# Substitutions in a minibinder against an AlpA family phage regulatory protein

The target was an AlpA family phage regulatory protein from *Agarivorans* sp. B2Z047.

Target sequence: MRFITLKEVLKKLSISRSALYLKIQTKQMPQPIKLGARRVAWLEHEIDEVIAILANGRSSDDIQRLVENQINTRKEMLIKMGLDQS

Starting binder: SPPPPIIPQKELDRFGIEILRRRAAATTATTTTKKKKKKQQQQQEEEALAALLSDEDQDEIDVLYWDFFQRRSRELEAEAAAAQ

Folding the sequences together gives this model.
């Protein structure tokens, strides 16, 4: 599991910052993770999953479901570890 | 059924370029571009300005941009909720 920067995400996708954030608003891309006060980053595997689904010509609804599942997986890991309650 | 409110791309572009210009000006680097910009030219300017900045400055801009995005999203959601 690896964190990548905004610059790396934009390079992987060949899009602008504003285009990335538009996709985040419409659930076509996962939101970043804030690493303390100094950094934001994305999980590389989550970005690669979106690239793969785009490469397979899947619909916007399919991409949205993938991204929602990515976010839920982040939450489920905490619950499975018993950390979300206190 | 109205779609959820979104931040317009022009606003996302404006915040991005403004913060890059402010930080680049602080490093005494100068770009003498003062003409109207098309979307492609703005992306090229953003990349050029970012290249003038340290990795630490770029990391900070990424945080500020994410904070801006979250704030605007909350404001638009609150406006939509109040209108219902």
């Amino acid at each position: 599991m690896r964190f990548i920067t905004l610059k790396e995400v934009l390079k992987k996708l060949s899009i602008s910052r504003s285009a990335l954030y538009l996709k985040i608003q419409t659930k076509q891309m996962p939101q970043p993770i804030k690493l303390g006060a100094r950094r934001v980053a994305w999980l590389e595997h989550e970005i690669d999953e979106v690239i793969a689904i785009l490469a397979n010509g899947r619909s916007s609804d399919d991409i949205q479901r993938l991204v929602e599942n990515q976010i839920n997986t982040r939450k489920e890991m905490l619950i499975k570890m018993g950390l979300d309650q206190s | 059924s109205p779609p959820p409110p979104i931040i317009p791309q022009k606003e996302l572009d404006r915040f991005g370029i403004e913060i890059l210009r402010r930080r680049a000006a602080a490093t005494t680097a100068t770009t003498t571009t003062k003409k109207k910009k098309k979307k492609q030219q703005q992306q090229q300017e953003e990349e050029a300005l970012a290249a003038l900045l340290s990795d630490e400055d770029q990391d900070e801009i990424d945080v500020l941009y994410w904070d801006f995005f979250q704030r605007r999203s909350r404001e638009l959601e609150a406006e939509a909720a109040a209108a219902q």

Every effect reported here rests on a computed assessment of a predicted structure, and nothing was measured.

## Mutant 1

Asp62→Trp + Tyr65→Ser + Trp66→Met made predicted binding far weaker, and no reliable complex emerged. In the binder's third helix, Asp62 had touched target Leu6, Tyr65 target Arg17 and Tyr21, and Trp66 target Tyr21, Gln31, Pro32 and Val40. Removing two aromatic rings plausibly cost much of this packing. The starting binder remained the working design.

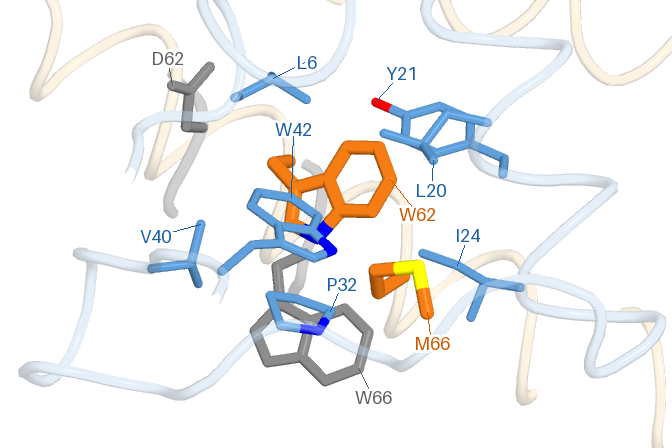
Asp62→Trp and Trp66→Met near target Leu6, Tyr21, Pro32 and Val40, with old side chains gray, new ones orange and target residues blue. Dashes in these pictures mark polar contacts in a single prediction; the text goes by what most predictions agree on, which may be fewer bonds.

## Mutant 2

With Leu20→Pro + Glu46→Asn + Phe69→Asp, computed binding fell sharply, leaving the pose uncertain. Leu20 had only grazed the target, but proline can disrupt its helix. Asparagine could not replace Glu46's salt bridge to target Arg17, and aspartate seemed ill suited to Phe69's place against target Tyr21, Ile24 and Gln25.

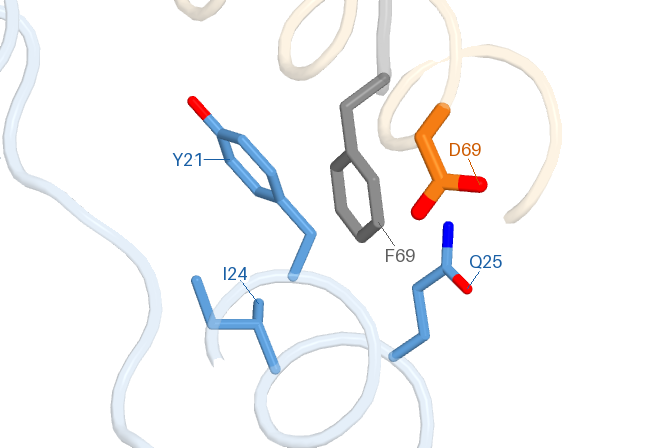
Phe69→Asp beside target Tyr21, Ile24 and Gln25.

## Mutant 3

Asp13→Asn + Asp59→Gly + Tyr65→Gln was predicted to bind much worse. Asn13 lost the hydrogen bond to target Ser18, which binder Leu12 also stopped touching, and Gly59 gave up packing on target Arg39. Gln65 kept the tyrosine's partners and hydrogen-bonded to target Arg17, while binder Asp62 gained a salt bridge there. These additions apparently did not offset the losses.

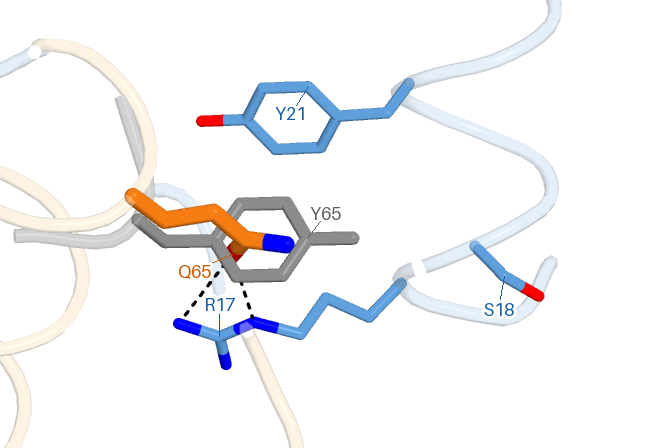
Tyr65→Gln beside target Arg17, Ser18 and Tyr21.

## Mutant 4

Predicted affinity was far lower for Ile6→Leu + Asp62→Lys + Phe69→Tyr, which could not be placed reliably. Ile6, in the N-terminal loop, and Phe69 had both contacted target Gln25, and their replacements were conservative. Charge reversal at binder position 62, near several target arginines, was a plausible but unisolated cause.

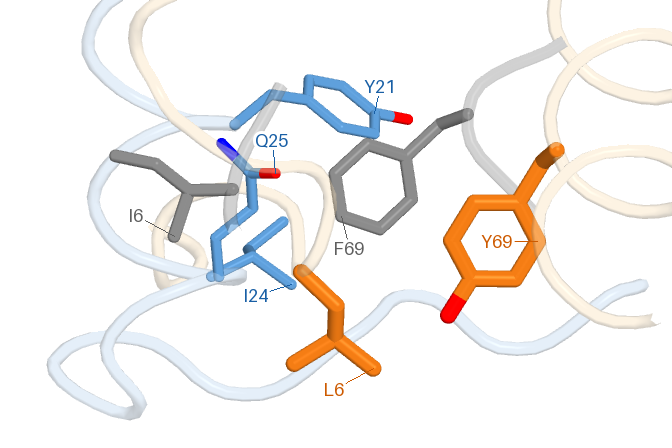
Phe69→Tyr and Ile6→Leu, overlaid on the earlier pose, with target Tyr21, Ile24 and Gln25.

## Mutant 5

Asp59→Trp + Trp66→Leu + Asp67→Gln left computed binding essentially unchanged. Trp59 still packed on target Arg39. Leu66 retained target Tyr21, Pro32 and Val40 and exchanged Gln31 for Lys34, while binder Val63 also reached target Val40. Gln67 lost the salt bridge to target Lys34. In this combination, a smaller hydrophobic residue at position 66 seemed sufficient. The mutant was not retained.

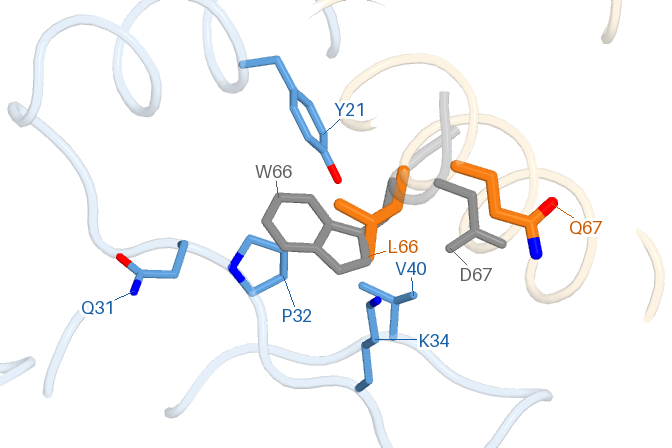
Trp66→Leu and Asp67→Gln with target Tyr21, Pro32, Lys34 and Val40.

## Mutant 6

Gln9→Glu + Thr30→Ser + Ala50→Thr gave stronger predicted binding and became the working design. Glu9, in the first helix, kept its packing on target Leu22 but lost the hydrogen bond to target Ser18. Loop residue 30 made no lasting contact before or after, and Thr50 merely brushed target Arg17. Added negative charge may have suited this basic surface, but the contacts did not explain the gain.

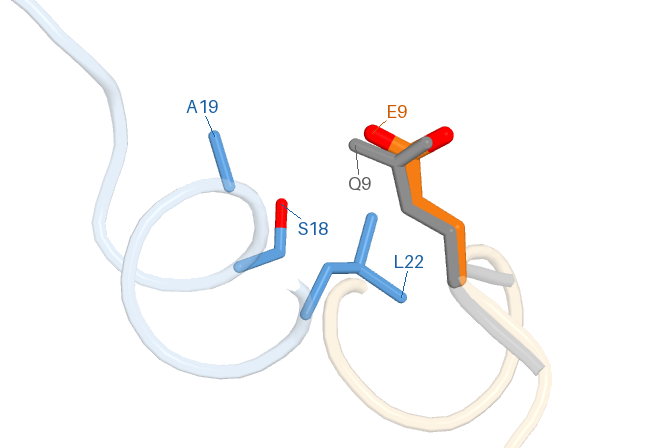
Gln9→Glu beside target Ser18, Ala19 and Leu22.

## Mutant 7

Computed binding went up with Ile7→Val + Thr28→Gly + Thr33→Ala, and all three substitutions were carried forward. Like isoleucine, Val7 packed on target Gln25 and hydrogen-bonded to it through the backbone, an interaction that needs no particular side-chain donor or acceptor. Loop positions 28 and 33 had no stable target contacts in either form, so the improvement had no evident source at the interface.

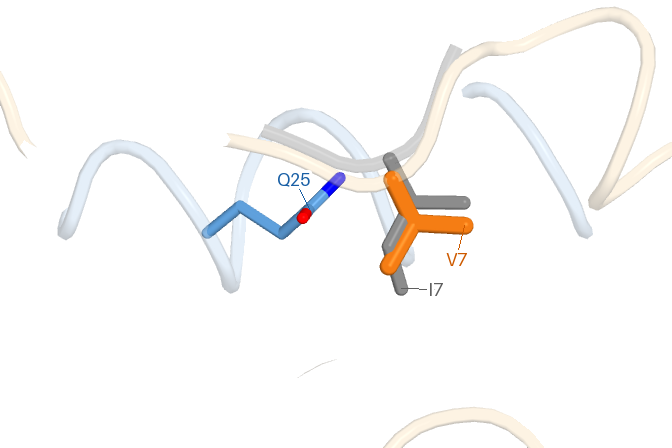
Ile7→Val beside target Gln25.

## Mutant 8

Ile6→Met + Glu9→Ser + Gln43→Tyr was predicted to bind worse than the new working design. Met6 extended its packing from target Gln25 to Thr26, Ser9 still touched target Leu22, and Tyr43, in the second helix, still touched target Ser16. No partner was lost, although removing Glu9's charge may have mattered.

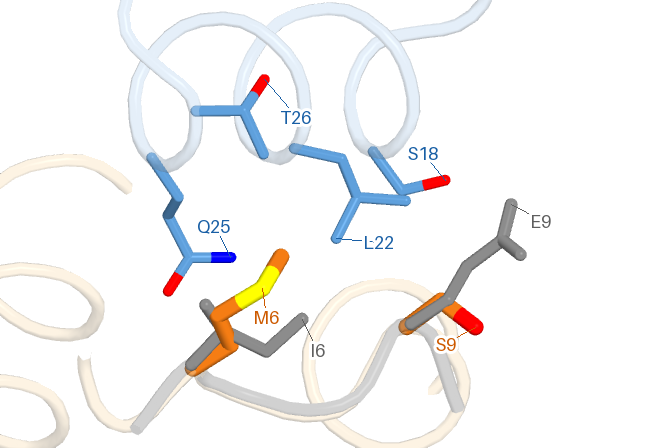
Ile6→Met and Glu9→Ser with target Ser18, Leu22, Gln25 and Thr26.

## Mutant 9

For Gln43→Asn + Asp59→Glu + Asp67→Ser, predicted affinity was about the same, and the working design was kept. The longer Glu59 added a salt bridge to target Arg39, whereas Ser67 lost the one to target Lys34 and the shorter Asn43 hardly reached target Ser16. These changes may have cancelled out, or each may have mattered little.

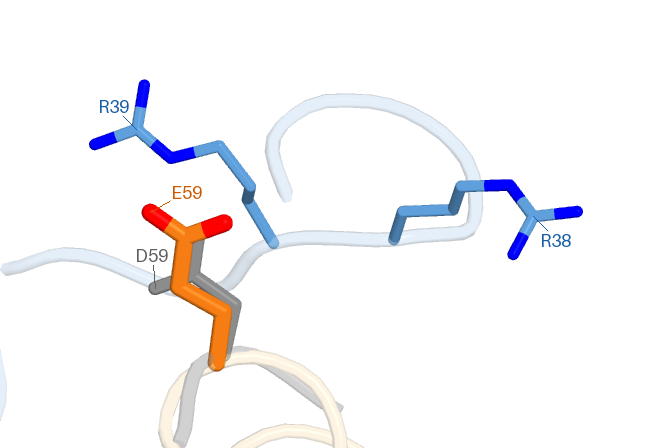
Asp59→Glu beside target Arg38 and Arg39.

## Mutant 10

Val7→Tyr + Gln43→Thr + Trp66→Val lowered computed binding greatly. The binder shifted, and Tyr7 and Thr43 had no lasting contacts. Val66 touched target Pro32, Lys34 and Val40 but, unlike the earlier leucine, missed Tyr21, perhaps being too short. Binder Ile6 took over the backbone bond to target Gln25 and binder Pro8 met target Tyr21 and Leu22, but the first helix lost its Leu22 packing and Ser18 hydrogen bond.

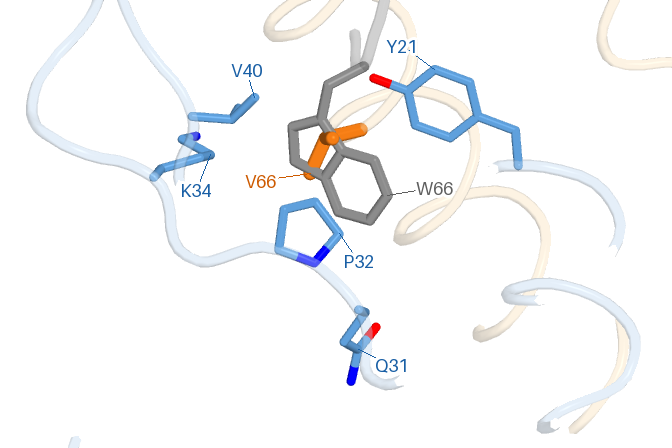
Trp66→Val with target Tyr21, Gln31, Pro32, Lys34 and Val40.

## Mutant 11

Predicted binding was much weaker with Gln43→Glu + Asp62→Lys + Tyr65→Asp, and no dependable pose was found. Gln43 had rested against target Ser16. Asp65 removed the ring that had lain on target Arg17 and Tyr21, while Lys62 again brought positive charge to a basic region. Either could have been responsible.

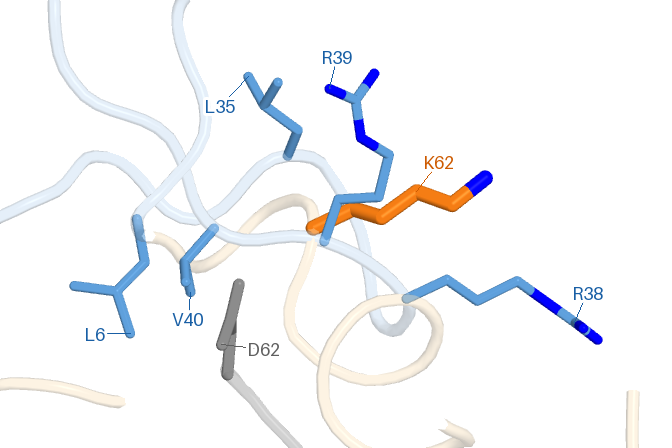
Asp62→Lys, overlaid on the earlier pose, with target Leu6, Arg38, Arg39 and Val40.

## Mutant 12

Leu20→His + Asp59→Ser + Phe69→Arg had far lower predicted affinity and no well-defined complex. Leu20 had been peripheral, and Ser59 removed an acid beside target Arg39. Arg69 put a charge where phenylalanine had covered target Tyr21 and Ile24, which, as with aspartate, probably suited those nonpolar surfaces poorly.

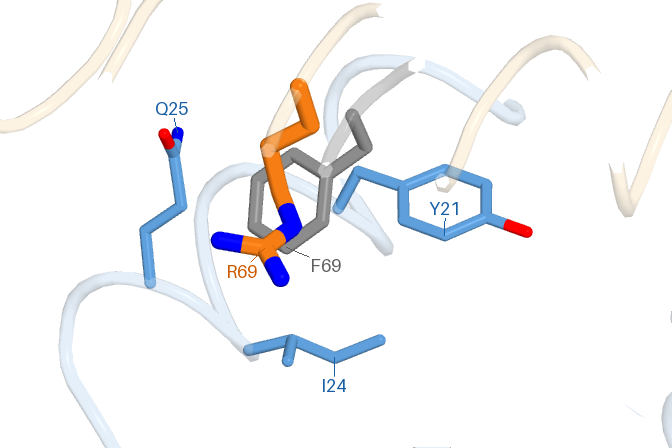
Phe69→Arg beside target Tyr21, Ile24 and Gln25.

## Mutant 13

Computed binding went down steeply for Ile6→Val + Glu9→Gln + Phe69→Leu. Val6 kept target Gln25. Gln9 regained the hydrogen bond to target Ser18, but both it and binder Leu12 left target Leu22. Leu69 lost target Ile24, which binder Trp66 picked up, and the salt bridge to target Arg17 passed from binder Glu46 to Asp62. Thinner hydrophobic packing may have outweighed the new contacts.

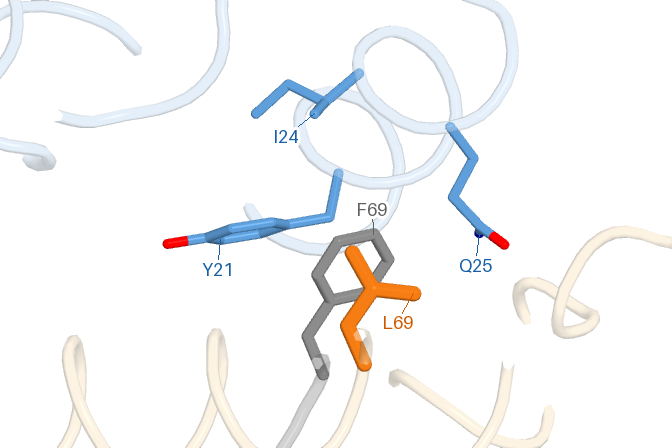
Phe69→Leu beside target Tyr21, Ile24 and Gln25.

## Mutant 14

Asp13→Tyr + Leu20→Val + Asp62→Tyr was predicted to bind far worse, with no trustworthy placement. Bulky rings replaced the small acids that had hydrogen-bonded to target Ser18 and touched target Leu6, so crowding or lost charge was a possible cause. Val20 could also have weakened the first helix.

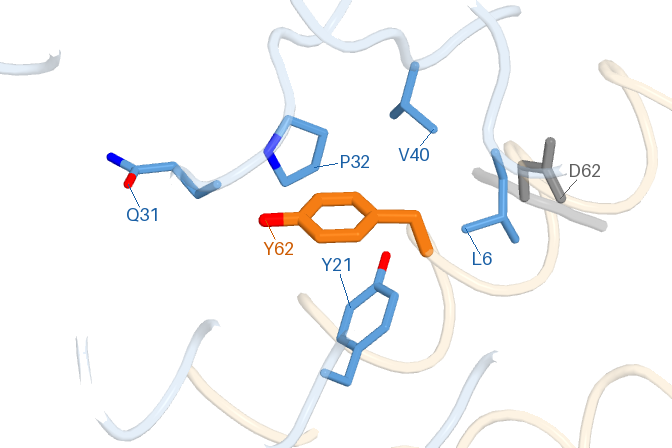
Asp62→Tyr, overlaid on the earlier pose, with target Leu6, Tyr21, Pro32 and Val40.

## Mutant 15

Ile6→Ala + Glu9→Arg + Asp13→Gln resulted in weaker predicted binding. Arg9 hydrogen-bonded to target Ser16 and Ser18 and packed on target Ala19 and Leu22. However, Ala6 scarcely reached target Gln25, Gln13 lost the hydrogen bond to target Ser18, and binder Leu12 lost contact with that serine. These losses, or the removal of two acids, may have outweighed the arginine's reach.

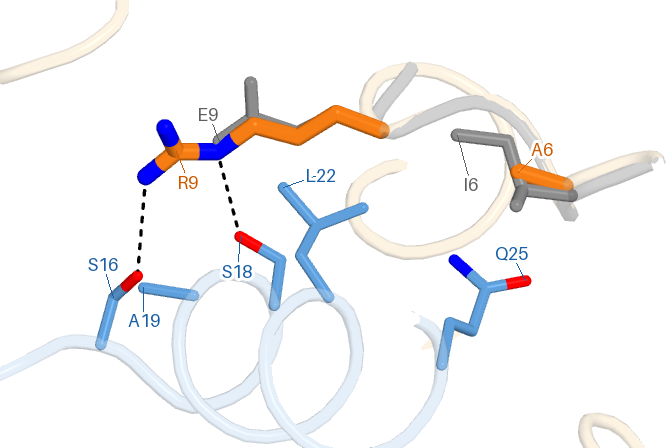
Glu9→Arg and Ile6→Ala with target Ser16, Ser18, Leu22 and Gln25.

## Mutant 16

Predicted affinity dropped far with Glu9→Pro + Leu12→His + Glu46→Val, and the binding mode was unresolved. Glu9 and Leu12 had both packed on target Leu22, a role for which the more polar histidine seemed a poor match. Val46 could not form the salt bridge to target Arg17.

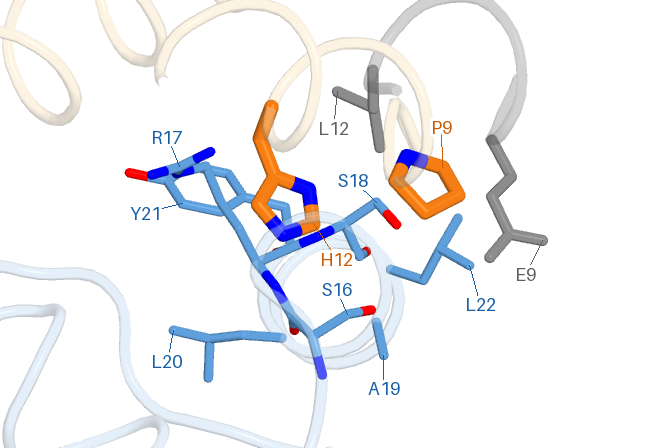
Leu12→His and Glu9→Pro, overlaid on the earlier pose, with target Arg17, Ser18, Tyr21 and Leu22.

## Mutant 17

Leu12→Gln + Val63→Ala + Trp66→Met made computed binding much weaker and yielded no credible pose. Leu12 had packed on target Ser18 and Leu22, Val63 on target Arg38 and Arg39, and Trp66 on the patch around target Pro32. Reducing nonpolar surface at all three sites together probably removed too much support.

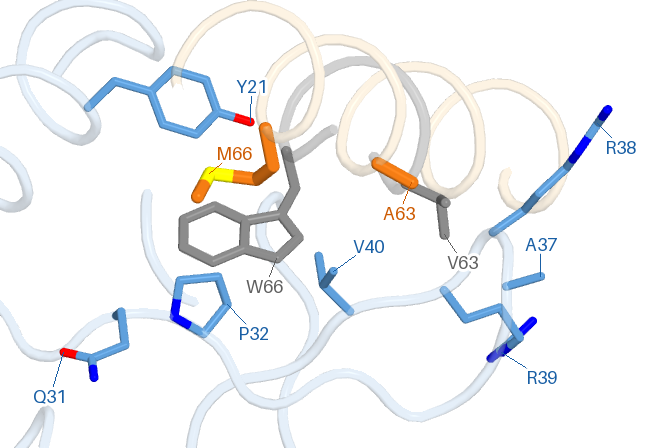
Trp66→Met and Val63→Ala with target Tyr21, Pro32, Arg38, Arg39 and Val40.

## Final design and target preferences

Mutant 7 was the best design overall, with higher predicted affinity than the start and a confidently modelled interface. It carried Ile7→Val + Gln9→Glu + Thr28→Gly + Thr30→Ser + Thr33→Ala + Ala50→Thr.

Final binder: SPPPPIVPEKELDRFGIEILRRRAAATGASTTAKKKKKKQQQQQEEEALTALLSDEDQDEIDVLYWDFFQRRSRELEAEAAAAQ

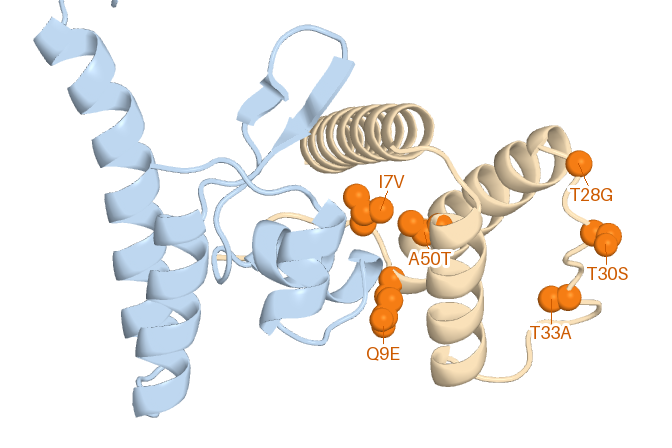
The final complex, with the target pale blue, the binder pale orange and side chains differing from the start as orange spheres.

Because substitutions came in groups, preferences at single positions remained inferences. The predictions favored aromatic binder residues Tyr65 and Phe69 against target Tyr21, and a large hydrophobic residue at position 66, tryptophan or possibly leucine, spanning target Tyr21, Pro32 and Val40. They also favored nonpolar Leu12 on target Leu22, Val63 on target Arg38 and Arg39, and aliphatic residues at positions 6 and 7 beside target Gln25.

Around this core, the predictions favored binder acids: Glu9 near target Leu22, Asp13 bonded to target Ser18, Glu46 paired with target Arg17, and Asp62 beside target Leu6. Binder positions 59 and 67 were more permissive. The changes to avoid, on this computed evidence, were charges at binder positions 65 and 69, polar residues at 12, bulky or basic residues at 62, and proline in the first helix.